Fitting a helical minibinder to a DUF2796 protein

How can a small helical protein cover a surface that mixes acidic side chains with small nonpolar ones? Acids need water or polar partners, while the patches between them suit close hydrophobic packing. The target, a DUF2796 domain-containing protein from Pseudomonadota, poses this problem across its strands, with a phenylalanine-bearing helical stretch nearby.

Target sequence: MSKTRLRRISSGFALAAALFAASFLSAQAQQQHAHVHGQLKLDVAVDGPTVVIDMESPLDNIVGFERAPKTDAEKKTAEDAIAQLRAADKLFAIDPAANCKLGPVELRSSALGLGNPDPGEPAGHADLDATISFNCTHAAAAKFIDVNLFSAFKGTRQIDVQIATAQGQSKRQLKRPAGAQATQPVRLNLGK

Starting binder, 63 residues in three helices: DDDDEEEELARRLLRAYRRRGGDPSIYIFYKMLRKARRKNRALRRLIRRLVKRFLERVEAEDQ

Computed backbone of the complex, before any changes:
Amino acid sequence: MSKTRLRRISSGFALAAALFAASFLSAQAQQQHAHVHGQLKLDVAVDGPTVVIDMESPLDNIVGFERAPKTDAEKKTAEDAIAQLRAADKLFAIDPAANCKLGPVELRSSALGLGNPDPGEPAGHADLDATISFNCTHAAAAKFIDVNLFSAFKGTRQIDVQIATAQGQSKRQLKRPAGAQATQPVRLNLGK
Amino acid sequence: DDDDEEEELARRLLRAYRRRGGDPSIYIFYKMLRKARRKNRALRRLIRRLVKRFLERVEAEDQ
């Protein structure tokens, strides 16, 4: 209960021994998230029967604006994007060797009225976050994920990926293909 | 309750993180667990199970 007790004591921090842990956690809590248009972040965790993908993006990459939709055209764009994200197995096609099926999906965006309120979102900026799960016979058998985010969301130019397993962490970067090739999936390699 | 279990898992993740000198994969699992409180009940449970399996493996390797 360390973090919860520390929050109750004050806006600041209370204990000398907790100063190192609280300083580490407070520094992370005080940092603003980088908000770079065109960039999208994925954290991919693989363990046992499960793949979880956390996606974080400026809303602009997904719908082309960073506020609640105002016009009927903007509302339709947002509705279409939400439908695409909920069909997440079309956005992330996991290597058939793992035999994965789409599990629970959660979308979160204050501007689109999705999920729980986002405490601390800066004024004038909006994000869309997604958590996507897959249930697999053997998730570790997956060698790749074919990613269709560039085709689905034309404002997305670069995807920064972190992959985490019990064996370690790796990083990948995917770039939007040129021209007509952007309609094709981009393969995220999971191996090492 | 769910909050207590998640705080305990978070403490175990932090101990494993420090024990390994700042393992980035543990940090990613920690981040997912901390965000799970804001997710729907099915995802929250799934992420708890994911973290438990991961920790069991990491802790066994560290013995």

Every structure and verdict here comes from computer prediction, with no laboratory measurement behind it. Each candidate is made from the incumbent, the best design so far, and compared with it. Substitutions always refer to the binder.

Problem. What does p.Phe29Ser, in helix 2, do to the starting design?

Solution. Predicted binding is reduced, so the starting design stays. Phe29 packs against the target's Ala45 and Ala164. Serine instead hydrogen bonds to target Gln169, and the binder adopts a different pose. One polar contact is probably poor compensation for a ring covering two small nonpolar residues.

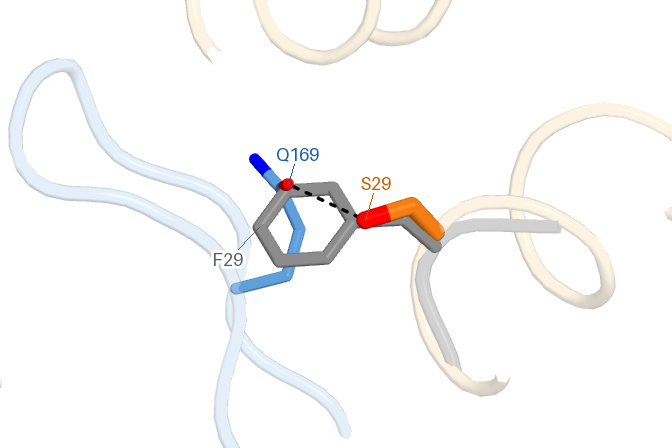
The p.Phe29Ser substitution near target Gln169, with the old binder laid onto the new pose, the old side chain gray, the new orange and target residues blue. These views use one predicted model apiece and draw its polar contacts as dashes; the text goes by what most predictions agree on, which may be fewer bonds.

Problem. How does p.Arg20Leu, in helix 1, fare?

Solution. The predicted effect is negative, and the incumbent keeps Arg20. Neither side chain touches the target consistently, so the contacts do not explain the loss.

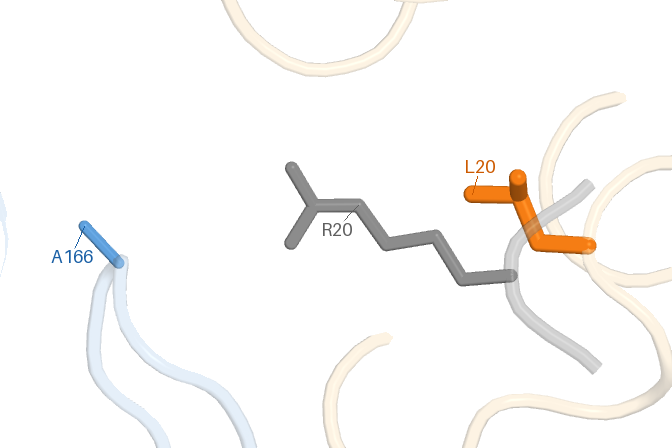
The p.Arg20Leu substitution, shown with target Ala166.

Problem. What follows from p.Asn40Glu, in the loop between helices 2 and 3?

Solution. Predicted binding is improved, making this candidate the incumbent. Glu40 keeps the backbone hydrogen bond to target Glu106 and also packs against that residue, as binder Lys39 now does, while binder Ala42 loses its packing on target Pro104. The closer fit of the loop may outweigh the cost of bringing two acids together.

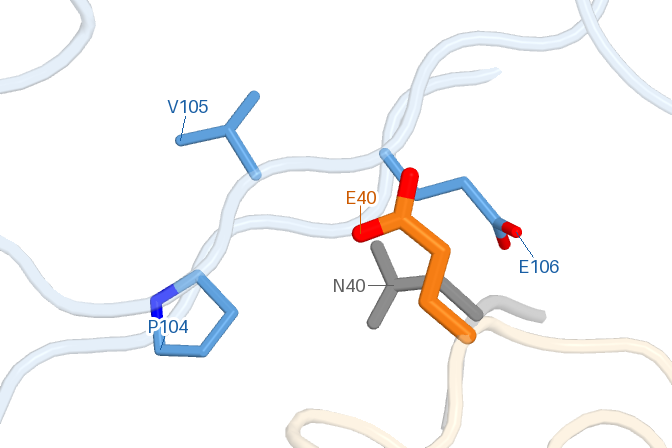
The p.Asn40Glu substitution beside target Pro104, Val105 and Glu106.

Problem. What happens when p.Arg38Glu in helix 2 joins p.Leu43Ala and p.Leu50Ile in helix 3?

Solution. Predicted binding is greatly reduced, and all three are dropped. In the incumbent, Arg38 only grazes the target, Leu43 rests on its Pro104, Glu106 and Thr131, and Leu50 on its Asp47, Thr50 and Val52. The candidate cannot be placed reliably, so its contacts are unknown. Disturbed helix 3 packing is a plausible cause, but no single substitution can be blamed.

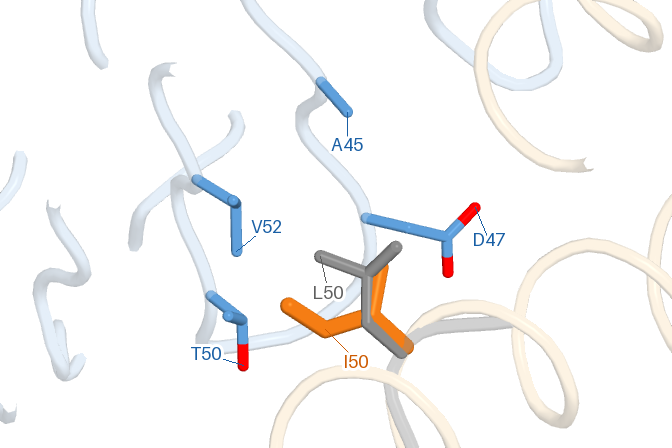
The p.Leu50Ile substitution, with the candidate laid onto the earlier pose, beside target Ala45, Asp47, Thr50 and Val52.

Problem. What is the effect of p.Lys39Met, in the loop after helix 2?

Solution. The predicted effect is positive, and Met39 is carried forward. Lys39 packs on target Glu106 and Thr131 and hydrogen bonds to the latter, but its charge lies near target Arg108. Methionine gives up the hydrogen bond and keeps the packing, probably benefiting from having no charge to repel. Binder Lys35 also gains a salt bridge to target Asp54, though it now lies near Arg108 itself.

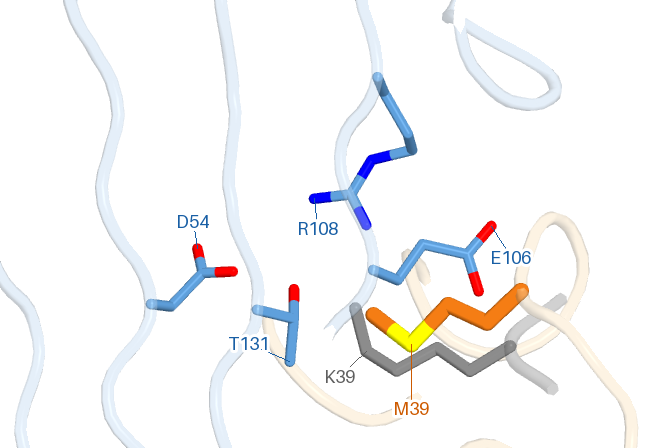
The p.Lys39Met substitution among target Asp54, Glu106, Arg108 and Thr131.

Problem. Does p.Asp4Glu, early in helix 1, make a difference?

Solution. Predicted binding is essentially unchanged, and Asp4 stays. Neither acid has a lasting contact with the target. Elsewhere, binder Leu43 loses its packing on target Glu106 at no evident cost.

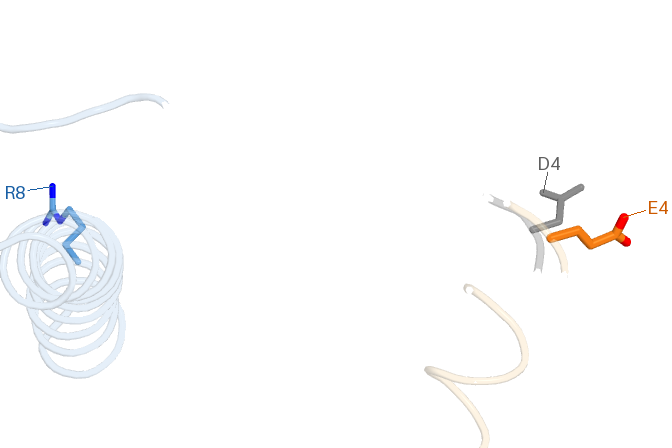
The p.Asp4Glu substitution, shown with target Arg8.

Problem. How does p.Arg38Lys, at the end of helix 2, compare?

Solution. The predicted effect is neutral, so the incumbent stands. Arg38 by now forms a salt bridge with target Asp118 and hydrogen bonds to the backbone of target Asn116 and Pro117. Lysine keeps the salt bridge and a backbone hydrogen bond involving Asn116, suggesting that either long, positive side chain suits this loop.

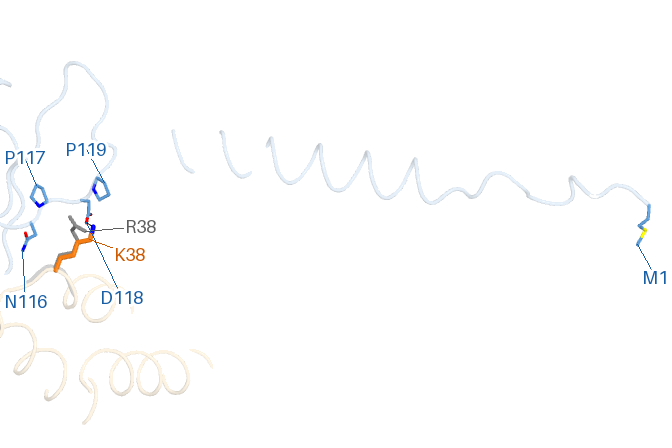
The p.Arg38Lys substitution beside target Asn116, Pro117, Asp118 and Pro119.

Problem. What comes of combining p.Ser25Ala, p.Lys31Arg and p.Met32Ile in helix 2?

Solution. Predicted binding is improved, and all three enter the incumbent. Ala25 packs where serine did, on target Ala164, Gly168 and Gln169. Arg31 retains the salt bridge to target Asp43 and adds one to Glu56, despite approaching the target's Lys41. Ile32 keeps methionine's contact with target Val52 but not those with Asp43 and Ala45. In helix 3, Phe54 gains packing on target Asp47 while Arg53 loses its bonds to it. Arginine's broad charged group may help by spanning two acids, but the credit cannot be divided.

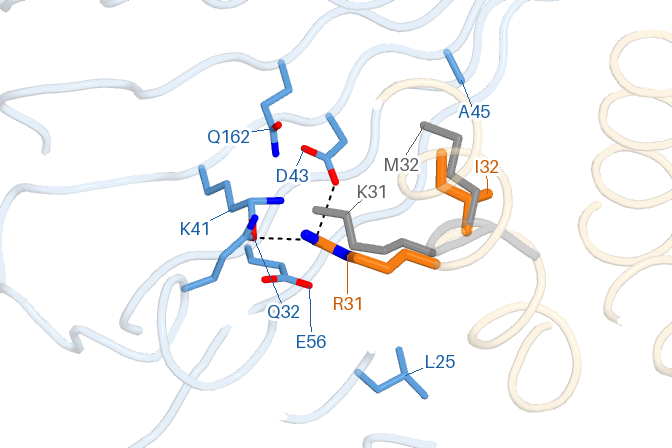
The p.Lys31Arg and p.Met32Ile substitutions near target Lys41, Asp43, Ala45 and Glu56.

Problem. What does p.Leu43Met do in helix 3?

Solution. Predicted binding stays about level, and leucine is retained. Methionine keeps the contacts with target Pro104, Glu106 and Thr131 and extends to Val105, Ile132 and Ser133. Touching more residues brings no clear gain, perhaps because leucine already covers the part that matters.

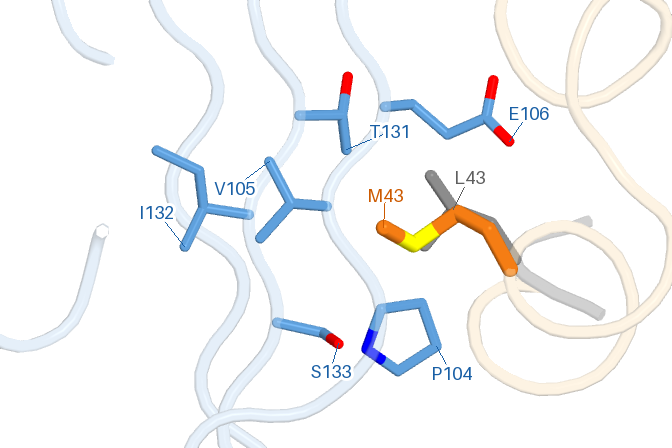
The p.Leu43Met substitution against target Pro104 to Glu106 and Thr131 to Ser133.

Problem. Where does p.Ala42Glu, early in helix 3, leave the design?

Solution. The predicted effect is negligible, and Ala42 remains. Alanine just brushes target Pro104, whereas the longer glutamate packs against it. That extra contact appears to be worth little.

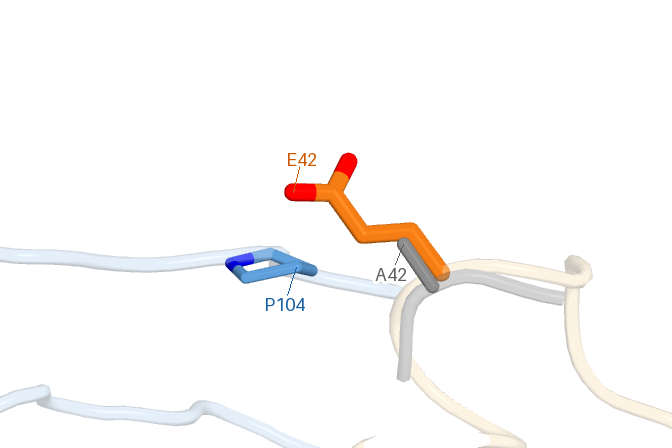
The p.Ala42Glu substitution beside target Pro104.

Problem. How does a candidate with p.Tyr17Thr, p.Tyr27Leu and p.Arg53Tyr, one in each helix, perform?

Solution. The predicted effect is strongly negative, so the incumbent holds. Tyr17 and Tyr27 both pack on target Phe24, and Tyr27 also on Gln28, but their smaller replacements make no stable contact. Arg53 meets target Pro49 and hydrogen bonds to Thr50, whereas Tyr53 lies against target Phe13. The pose shifts, and binder Arg31 loses its salt bridge to target Glu56. Lost aromatic packing may contribute, though the three effects cannot be separated.

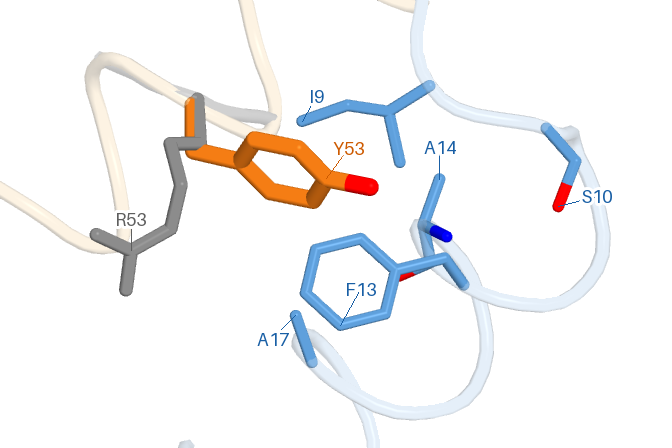
The p.Arg53Tyr substitution near target Ser10, Phe13 and Ala17, with the old binder laid onto the new pose.

Problem. What is the result of p.Leu43Val, in helix 3?

Solution. Predicted binding is reduced, and Leu43 stays. Valine still touches target Pro104 and Glu106 but no longer reaches Thr131. Since leucine and methionine both span this patch and fare alike, length probably matters. Valine's lower preference for helices could add to the cost.

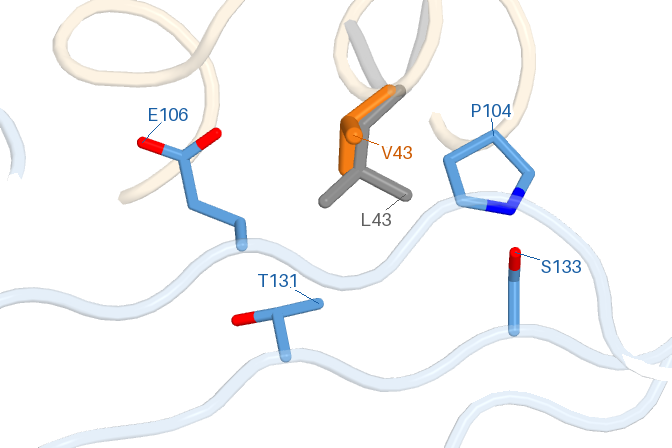
The p.Leu43Val substitution beside target Pro104, Glu106, Thr131 and Ser133.

Problem. How does p.Leu46Ile, a turn further along helix 3, fare?

Solution. Predicted binding is about the same, leaving the incumbent in place. Both isomers pack on target Ser133, and isoleucine exchanges target Thr50 for Pro104. This spot seems to accept either shape.

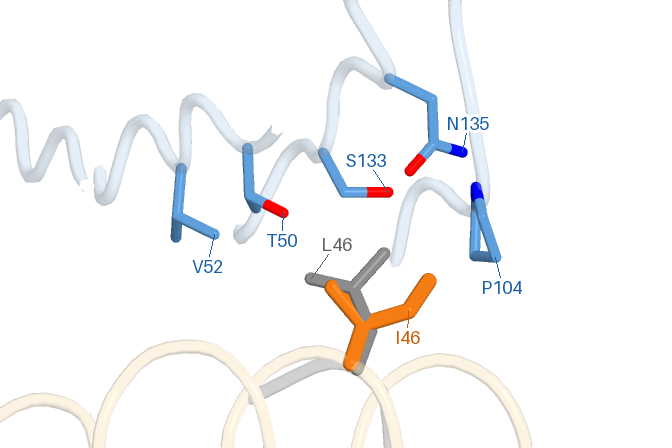
The p.Leu46Ile substitution among target Thr50, Val52, Pro104 and Ser133.

Problem. What does p.Leu14Val change in helix 1?

Solution. The predicted effect is close to neutral, and Leu14 is kept. Leucine packs on target Phe20, which the shorter valine does not reliably reach, so this contact seems dispensable on its own.

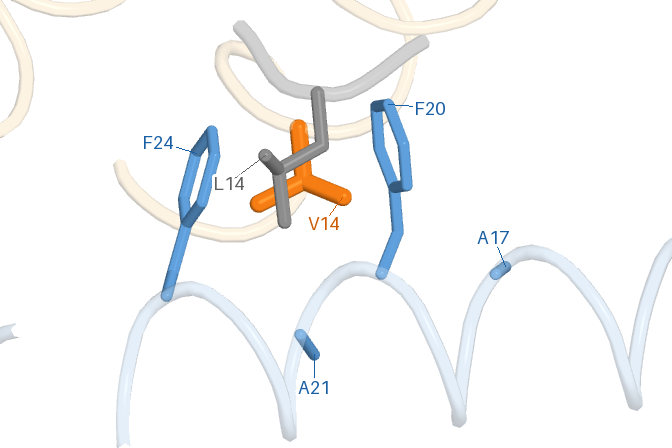
The p.Leu14Val substitution near target Ala17, Phe20, Ala21 and Phe24.

Problem. What happens with p.Arg18Val in helix 1, together with p.Tyr30Ser and p.Ile32His in helix 2?

Solution. Predicted binding is sharply reduced, and none is adopted. Val18 loses arginine's packing on target Phe20. Ser30 loses tyrosine's packing on target Phe24 and only skims Gln28. His32 adds target Asp43, Ala45 and Asp54 to isoleucine's Val52, while binder Ala25 loses target Ala164 and Gln169. Uncovering the phenylalanines and placing a polar ring against the strands could both hurt, but neither is tested alone.

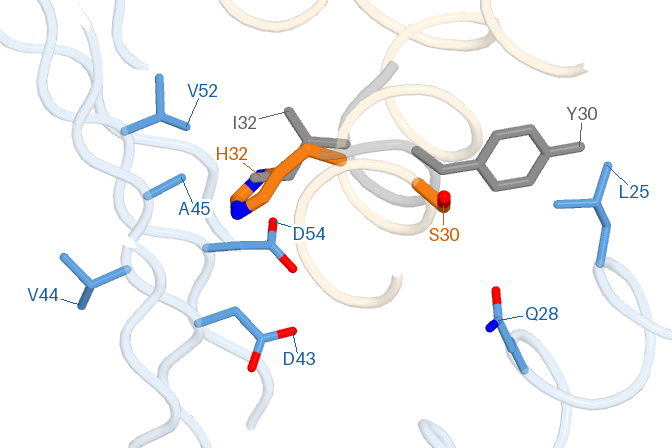
The p.Ile32His and p.Tyr30Ser substitutions near target Gln28, Asp43, Ala45, Val52 and Asp54.

The best design carries p.Ser25Ala, p.Lys31Arg, p.Met32Ile, p.Lys39Met and p.Asn40Glu. Its interface is modelled with confidence, and its predicted binding is greatly improved over the start.

Final binder: DDDDEEEELARRLLRAYRRRGGDPAIYIFYRILRKARRMERALRRLIRRLVKRFLERVEAEDQ

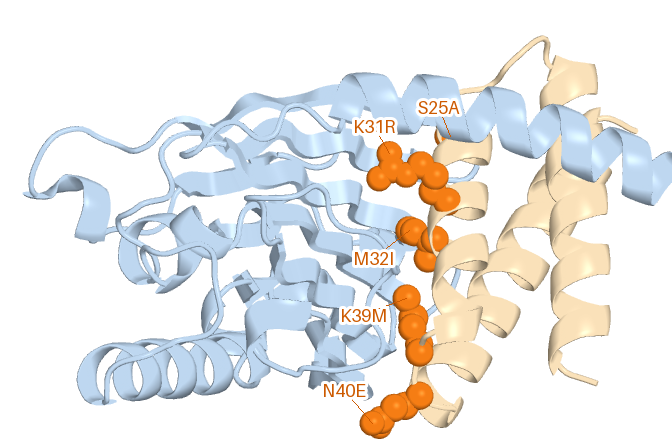
The whole final complex, with the target pale blue, the binder pale orange and side chains that differ from the start as orange spheres.

The predictions favor a binder that lays hydrophobic side chains across the target's strands: a large one such as Phe29 over target Ala45 and Ala164, and leucine or methionine at 43, reaching from target Pro104 to Thr131. Ile32, Leu50 and either leucine or isoleucine at 46 extend this face. In the loop, they favor uncharged Met39 near target Arg108, and Glu40 against the strand bearing Glu106.

The favored design also meets the target's acids with positive side chains: Arg31 at Asp43 and Glu56, Lys35 at Asp54 and Glu56, arginine or lysine at 38 for Asp118, and Arg57 at Asp47. Its Tyr17, Tyr27 and Tyr30 gather on target Phe24, although their value is inferred only from combined substitutions. The predictions argue against shrinking positions 29 or 43, stripping those tyrosines, or putting leucine in place of Arg20, and added contacts alone do not promise a better design.